# Side-chain swaps in a minibinder against a lipocalin-like protein

The target was a bacterial lipocalin-like domain-containing protein.

Target sequence: MRESSLSLHPDLIGAWRLERFWYAWPDGRELEPLGECKGQLHYMANGYMSVQLVSCERQPLGMAPTDDQLVAAFREGFAYCGRWQWDSEREEVCHHLSLATIADWDEVTLVRRVTLEGDRLLLGTDAPNLQLPEGGFLTWLEWHRLATV

Starting binder sequence: MNRIEELVDKIVNSEDKEERLKYIKELAEYVKENPEGNDVKFTKALSELSEEDINLLFYYVAKDKDLFKVLGPYFFYYFGAV

Here is the predicted structure of the unmutated complex.
Amino acid sequence: MRESSLSLHPDLIGAWRLERFWYAWPDGRELEPLGECKGQLHYMANGYMSVQLVSCERQPLGMAPTDDQLVAAFREGFAYCGRWQWDSEREEVCHHLSLATIADWDEVTLVRRVTLEGDRLLLGTDAPNLQLPEGGFLTWLEWHRLATV
Amino acid sequence: MNRIEELVDKIVNSEDKEERLKYIKELAEYVKENPEGNDVKFTKALSELSEEDINLLFYYVAKDKDLFKVLGPYFFYYFGAV
């Protein structure tokens, strides 16, 4: 699809609360890389998006964290923002990152399969992460629409 | 020399894959049993391992929910998220 014909999916526009974030393997294993976590995802009508996820086990750092505390805190969440586009033929959303808390992701494009059922949104990777001998895993995030405030 | 450094040294200097896997398992179990105060040391340990040995470590960690709860976050940015 040419960029000039891309559109936004009106039913995705809004704010979403994270229900679950997990990795899934073909053998049926499911593991949660942040354990119990919370987050928000925003798809805006002007074509911008943002997302933040954090572990529910985070602790306040205070004024003088140790080096170990800083390292641990870095792994307890991430956030990014950028633009988004909907591909109706593939039923996928593209996230075009402009900023991320992990600089390696600046200017990256992420593609996610979309399953939308009312107020529930499932985003998944479209192919396994293939870095392991047994094949990779898929990443899944389940979201629930936040009410208008 | 701390225990994490000892195990990394054994991993890096072993040519035999089964021997490396043995020490990789010991490293994972040690960090699981000693989670506080070892974040910097374990992060340094990961930077010293080969890509193959990092993948073996993740493979071992990802087979056990208890190991993954402690060690999984270290692999988060290696494999991407969201």

All structures and outcomes described here were predicted by computation, and none was measured in an experiment.

## Candidate 1

Swapping binder aspartate 39 to tyrosine made the modelled interface deteriorate sharply. Asp39 had rested against target Asp68 and Val71 and formed a salt bridge with target Arg75. Tyrosine cannot supply that charge, but the candidate could not be placed reliably, so the cause remained uncertain.

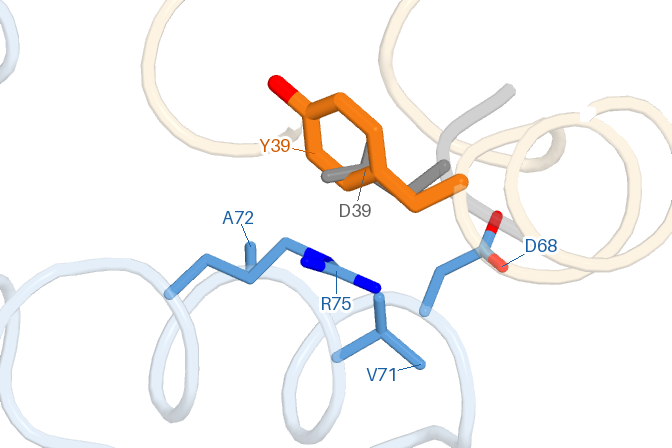
Binder aspartate 39 (gray) to tyrosine (orange), with target Asp68, Val71, Ala72 and Arg75 in blue. In every panel, a dashed line is a polar contact in that particular model; the text counts only contacts that most of the models share.

## Candidate 2

Changing binder alanine 81 to valine left the prediction essentially unchanged. This loop alanine had only grazed target Phe21 and Trp105. Valine met target Phe78 and Trp105 and made a backbone hydrogen bond to target Arg112, yet these contacts brought no net benefit, and alanine stayed.

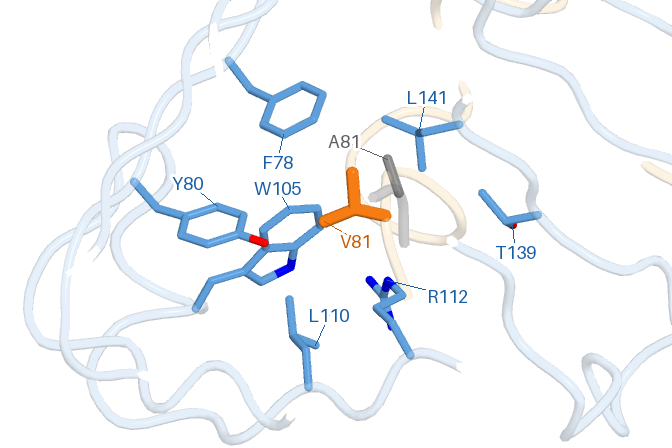
Binder alanine 81 to valine, with target Phe78, Trp105 and Arg112.

## Candidate 3

The swap of binder valine 40 to isoleucine came out far behind in the prediction. In helix 3, Val40 had lain against target Asp67 and Asp68, its backbone hydrogen-bonded to the latter. Extra bulk may have disturbed this fit, though no dependable arrangement emerged to show it.

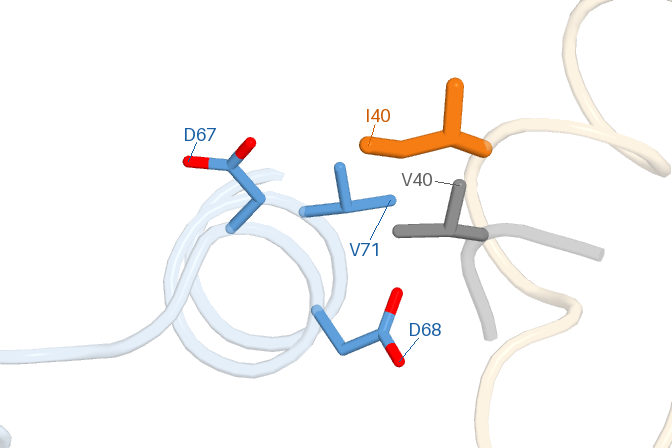
Binder valine 40 to isoleucine, with target Asp67, Asp68 and Val71.

## Candidate 4

Changing binder alanine 81 to leucine gave a predicted loss. Leucine leaned on target Phe78, whereas alanine had brushed target Phe21 and Trp105. Since valine had been tolerated, the longer side chain probably exceeded what this loop could comfortably hold.

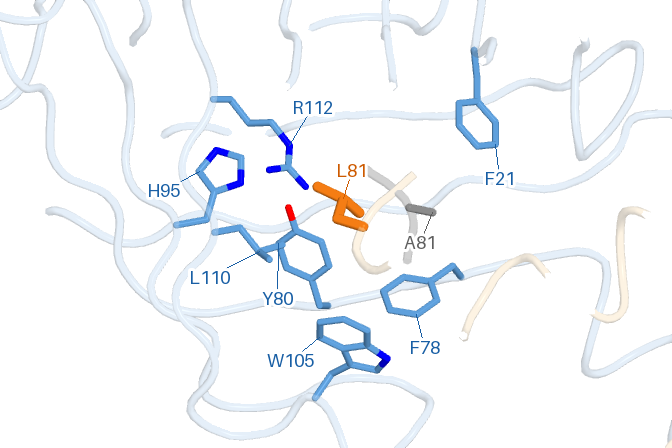
Binder alanine 81 to leucine, with target Phe21, Phe78 and Trp105.

## Candidate 5

Swapping binder threonine 43 to valine was predicted to destabilize the complex greatly. This helix 3 threonine had made only glancing contact with target Val71, and the candidate's placement was uncertain. Valine replaces a hydroxyl with a methyl, but the starting contacts did not explain so large an effect.

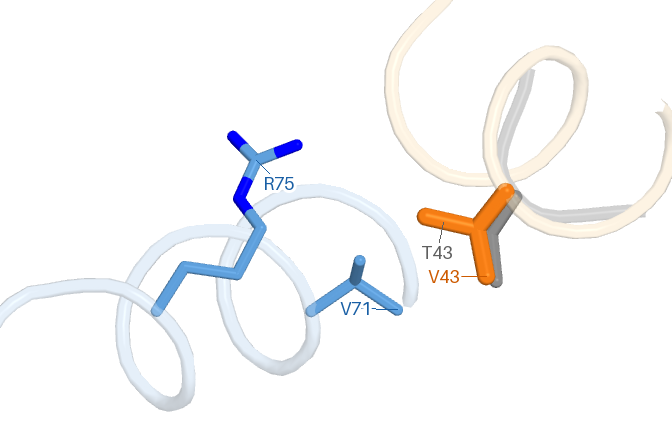
Binder threonine 43 to valine, overlaid on the earlier design's pose, with target Val71 and Arg75.

## Candidate 6

A change of binder phenylalanine 79 to arginine produced a large predicted loss. From helix 5, Phe79 had contacted target Gln131 and Phe137. No trustworthy complex was obtained with arginine, whose charged, flexible side chain was plausibly a poor substitute for a nonpolar ring.

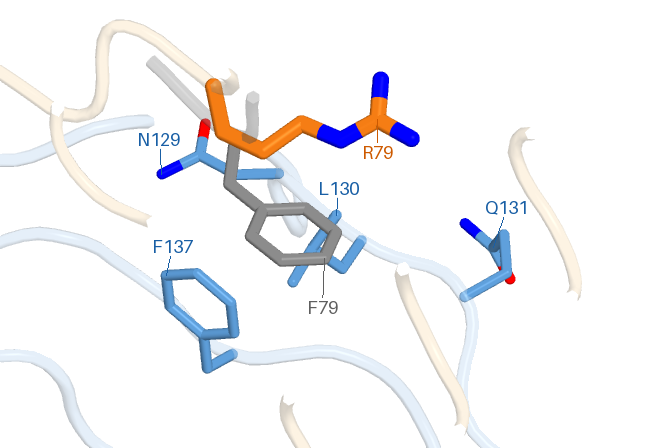
Binder phenylalanine 79 to arginine, with target Gln131 and Phe137.

## Candidate 7

With the swap of binder proline 73 to arginine, the modelled interface improved, and this candidate became the working design. Proline, in helix 5, had scarcely reached target Pro33 and Arg75. Arginine formed salt bridges with target Glu57 and Glu76, plus a hydrogen bond between its backbone and that of target Pro33. Charge pairing probably drove the gain, although contacts elsewhere also shifted, with binder Phe76 leaving target Phe21.

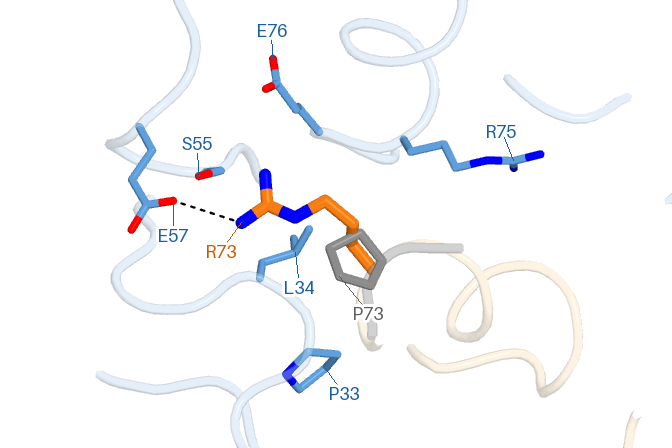
Binder proline 73 to arginine, with target Pro33, Glu57, Arg75 and Glu76.

## Candidate 8

Changing binder valine 40 to phenylalanine put the candidate behind the working design in the prediction. The ring still touched target Val71, and the backbone hydrogen bond survived, but packing against target Asp67 and Asp68 disappeared. Binder Arg73 also lost its salt bridge to target Glu76. As with isoleucine, a larger residue seemed to fit poorly.

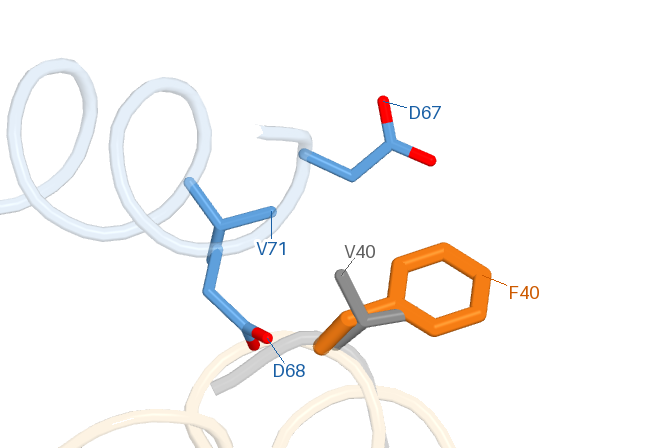
Binder valine 40 to phenylalanine, with target Asp67, Asp68 and Val71.

## Candidate 9

Swapping binder aspartate 39 to glutamate gave a predicted gain and was carried forward alongside binder Arg73. Glutamate preserved the contacts with target Asp68 and Val71 and also reached target Ala72. Its extra methylene apparently improved packing, even though its negative charge remained near that of target Asp68.

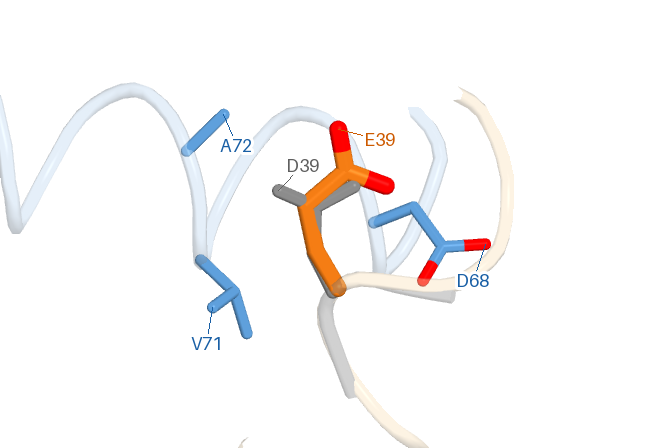
Binder aspartate 39 to glutamate, with target Asp68, Val71 and Ala72.

## Candidate 10

The change of binder alanine 81 to glycine came out about level in the prediction and was not kept. In the working design, alanine now sat against target Tyr23, Phe137 and Thr139. Glycine only skimmed target Arg112 and Thr139, but binder Val82 picked up target Phe21 and Leu53, perhaps compensating.

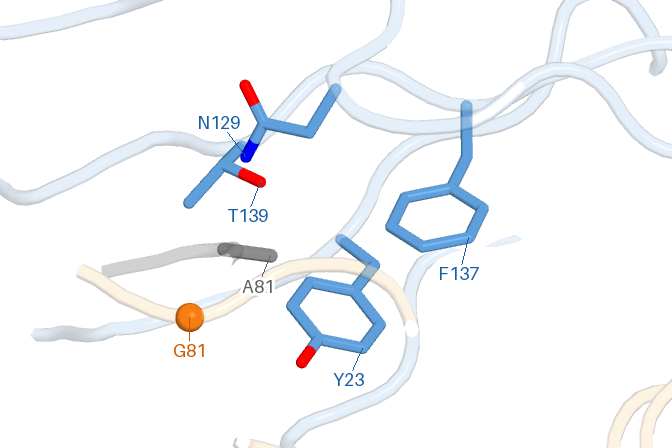
Binder alanine 81 to glycine, with target Tyr23, Phe137 and Thr139.

## Candidate 11

Swapping binder lysine 63 to glutamate made little predicted difference, so lysine remained. In helix 4, it had formed a salt bridge with target Glu134 while lying against the like-charged target Arg29. Glutamate gave up the bridge and hardly met that arginine. Losing an attraction and a repulsion together may have balanced out.

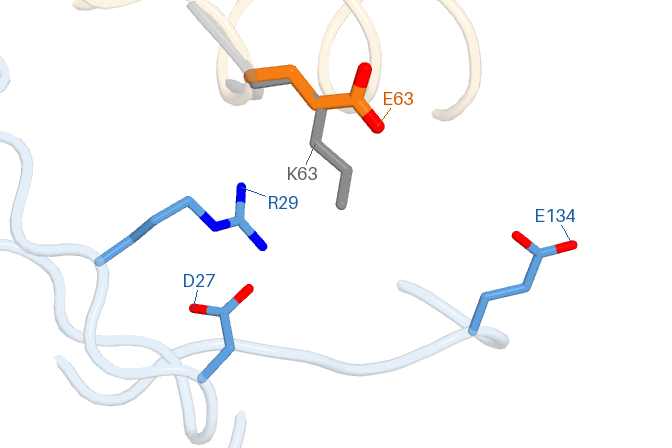
Binder lysine 63 to glutamate, with target Asp27, Arg29 and Glu134.

## Candidate 12

On changing binder phenylalanine 68 to tyrosine, the modelled interface deteriorated markedly. This helix 5 ring retained target Leu31, Glu32 and Pro33 but lost target Tyr23, and the salt bridge from binder Lys63 to target Glu134 broke. The added hydroxyl may have lacked room or a polar partner, displacing the ring.

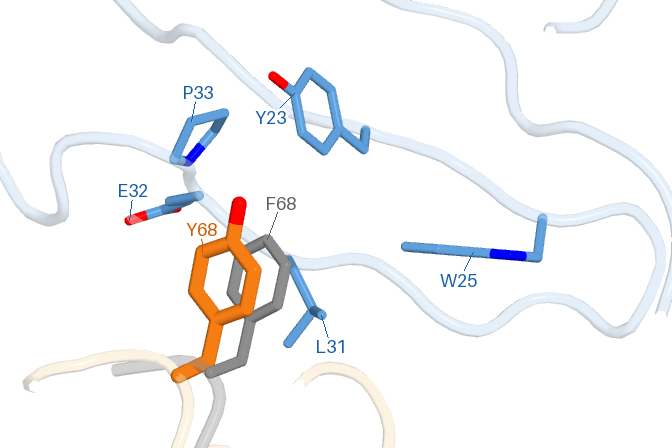
Binder phenylalanine 68 to tyrosine, with target Tyr23, Leu31, Glu32 and Pro33.

## Candidate 13

The swap of binder phenylalanine 79 to tyrosine was neutral in the prediction and was not adopted. Both rings rested on target Leu130 and Phe137. A hydroxyl that had been costly at binder position 68 was tolerated here, suggesting more space around this ring's tip.

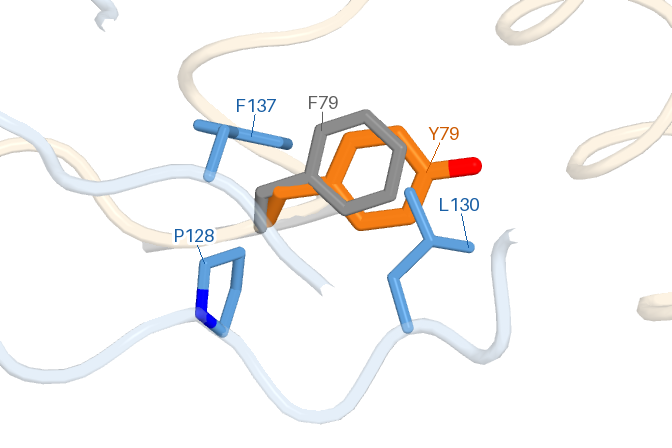
Binder phenylalanine 79 to tyrosine, with target Leu130 and Phe137.

## Candidate 14

Changing binder glutamate 39 to leucine was predicted to destabilize the complex. Leucine removed the charge repulsion with target Asp68 but lost target Val71 and Ala72. Binder Thr43 and Tyr74 also lost hydrogen bonds to target Arg75. New backbone bonds from binder Gly37 and Asn38 to target Asp68 apparently did not compensate.

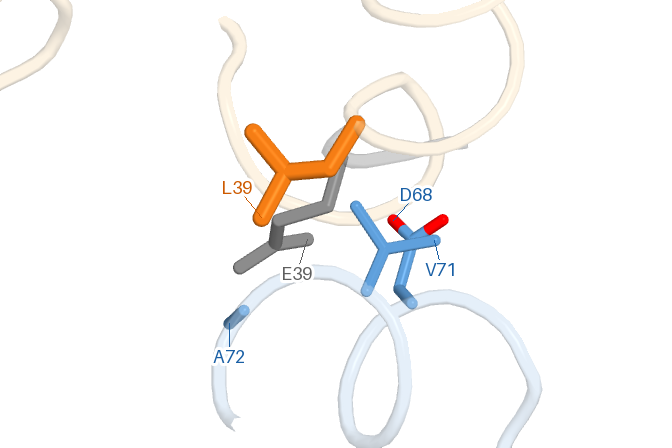
Binder glutamate 39 to leucine, with target Asp68, Val71 and Ala72.

## Candidate 15

After the swap of binder phenylalanine 79 to isoleucine, the prediction held steady, and phenylalanine stayed. Isoleucine maintained contact with target Leu130 and Phe137 and added target Tyr23. This suggested that nonpolar surface mattered more here than aromatic character.

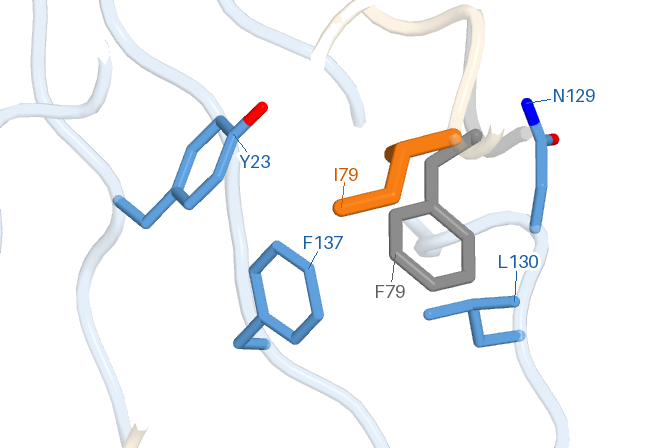
Binder phenylalanine 79 to isoleucine, with target Tyr23, Leu130 and Phe137.

## Candidate 16

Changing binder phenylalanine 76 to isoleucine brought a large predicted gain and entered the working design. In helix 5, phenylalanine had touched target Leu34 and Phe78; isoleucine kept both and added target Phe21 and Pro33. Binder Phe75 gained target Tyr23 and Phe137, and binder Tyr59 hydrogen-bonded to target Glu134, while binder Phe58 withdrew from target Trp25, Leu132 and Phe137. The smaller, branched side chain probably let helix 5 settle more snugly.

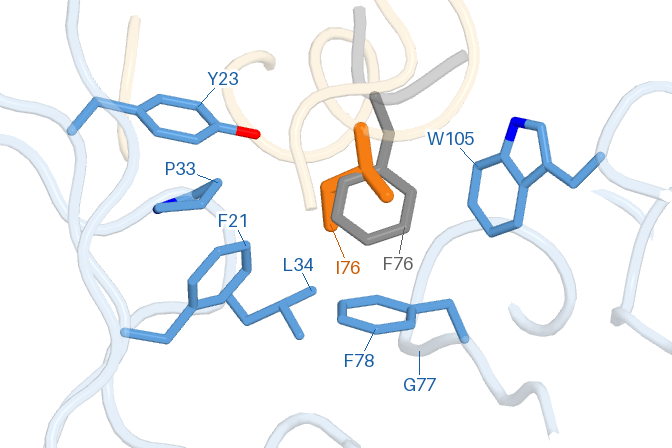
Binder phenylalanine 76 to isoleucine, with target Phe21, Pro33, Leu34 and Phe78.

## Candidate 17

The swap of binder phenylalanine 79 to tryptophan came out behind in the prediction. Tryptophan kept target Phe137 and added target Gln131 and Leu132. However, binder Phe75 lost its new contacts while binder Phe58 regained its old ones, so the bulky ring appeared to partly undo the preceding rearrangement.

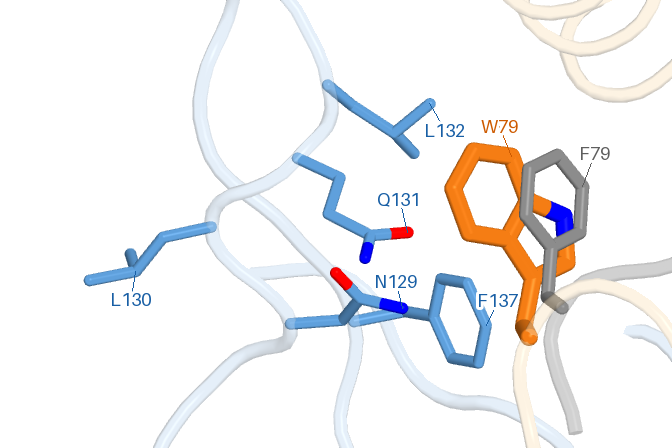
Binder phenylalanine 79 to tryptophan, with target Gln131, Leu132 and Phe137.

## Candidate 18

Swapping binder alanine 62 to leucine caused a steep predicted loss. In helix 4, alanine had nestled against target Trp25, with a backbone hydrogen bond to target Arg29. Leucine touched target Trp25 and Leu132 but lost that bond, and binder Tyr77 lost its bond to target Thr101. The added bulk probably held the helix away.

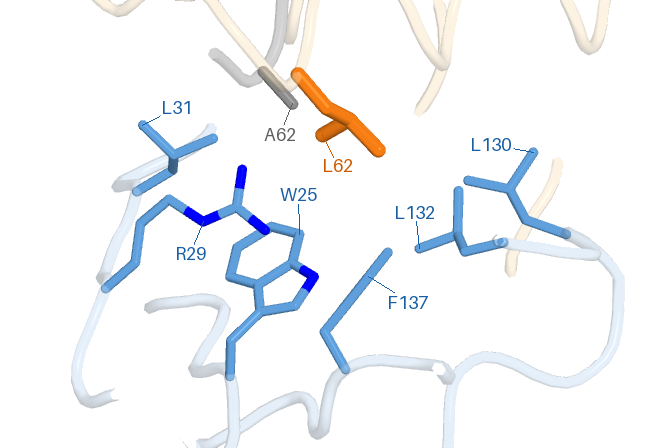
Binder alanine 62 to leucine, with target Trp25, Arg29 and Leu132.

## What the predictions favored

The best design was candidate 16, far ahead of the start in the prediction. It combined three binder swaps: proline 73 to arginine, aspartate 39 to glutamate and phenylalanine 76 to isoleucine.

Final binder sequence: MNRIEELVDKIVNSEDKEERLKYIKELAEYVKENPEGNEVKFTKALSELSEEDINLLFYYVAKDKDLFKVLGRYFIYYFGAV

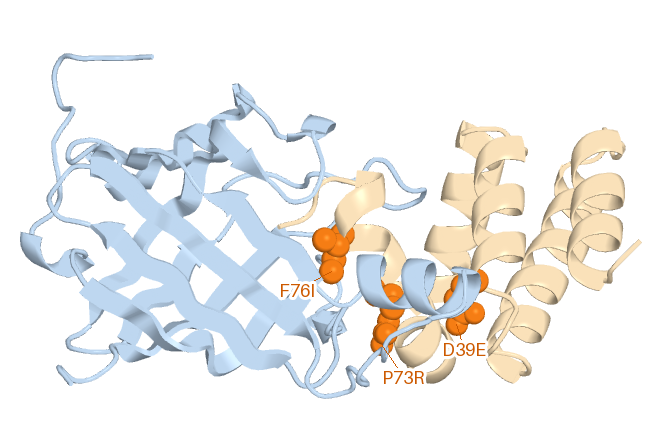
The final complex, with the target pale blue, the binder pale orange and side chains that differ from the start as orange spheres.

Binder helix 5 carried much of the modelled interface. There the predictions favored phenylalanine at 68, arginine at 73 facing target Glu57 and Glu76, and a compact, branched isoleucine at 76 among nonpolar target residues. Binder Phe75, Tyr77 and Val82 also contacted target aromatic rings, though they were never varied. In binder helices 3 and 4, the preferred residues were glutamate at 39, valine at 40, a small alanine at 62 and threonine at 43, which hydrogen-bonded to target Arg75 in the final design.

Binder position 79 accepted phenylalanine, tyrosine or isoleucine, 81 accepted glycine, alanine or valine, and 63 tolerated either charge. The predictions favored avoiding tyrosine or leucine at 39, extra bulk at 40 or 62, valine at 43, a ring hydroxyl at 68, arginine or tryptophan at 79, and leucine at 81.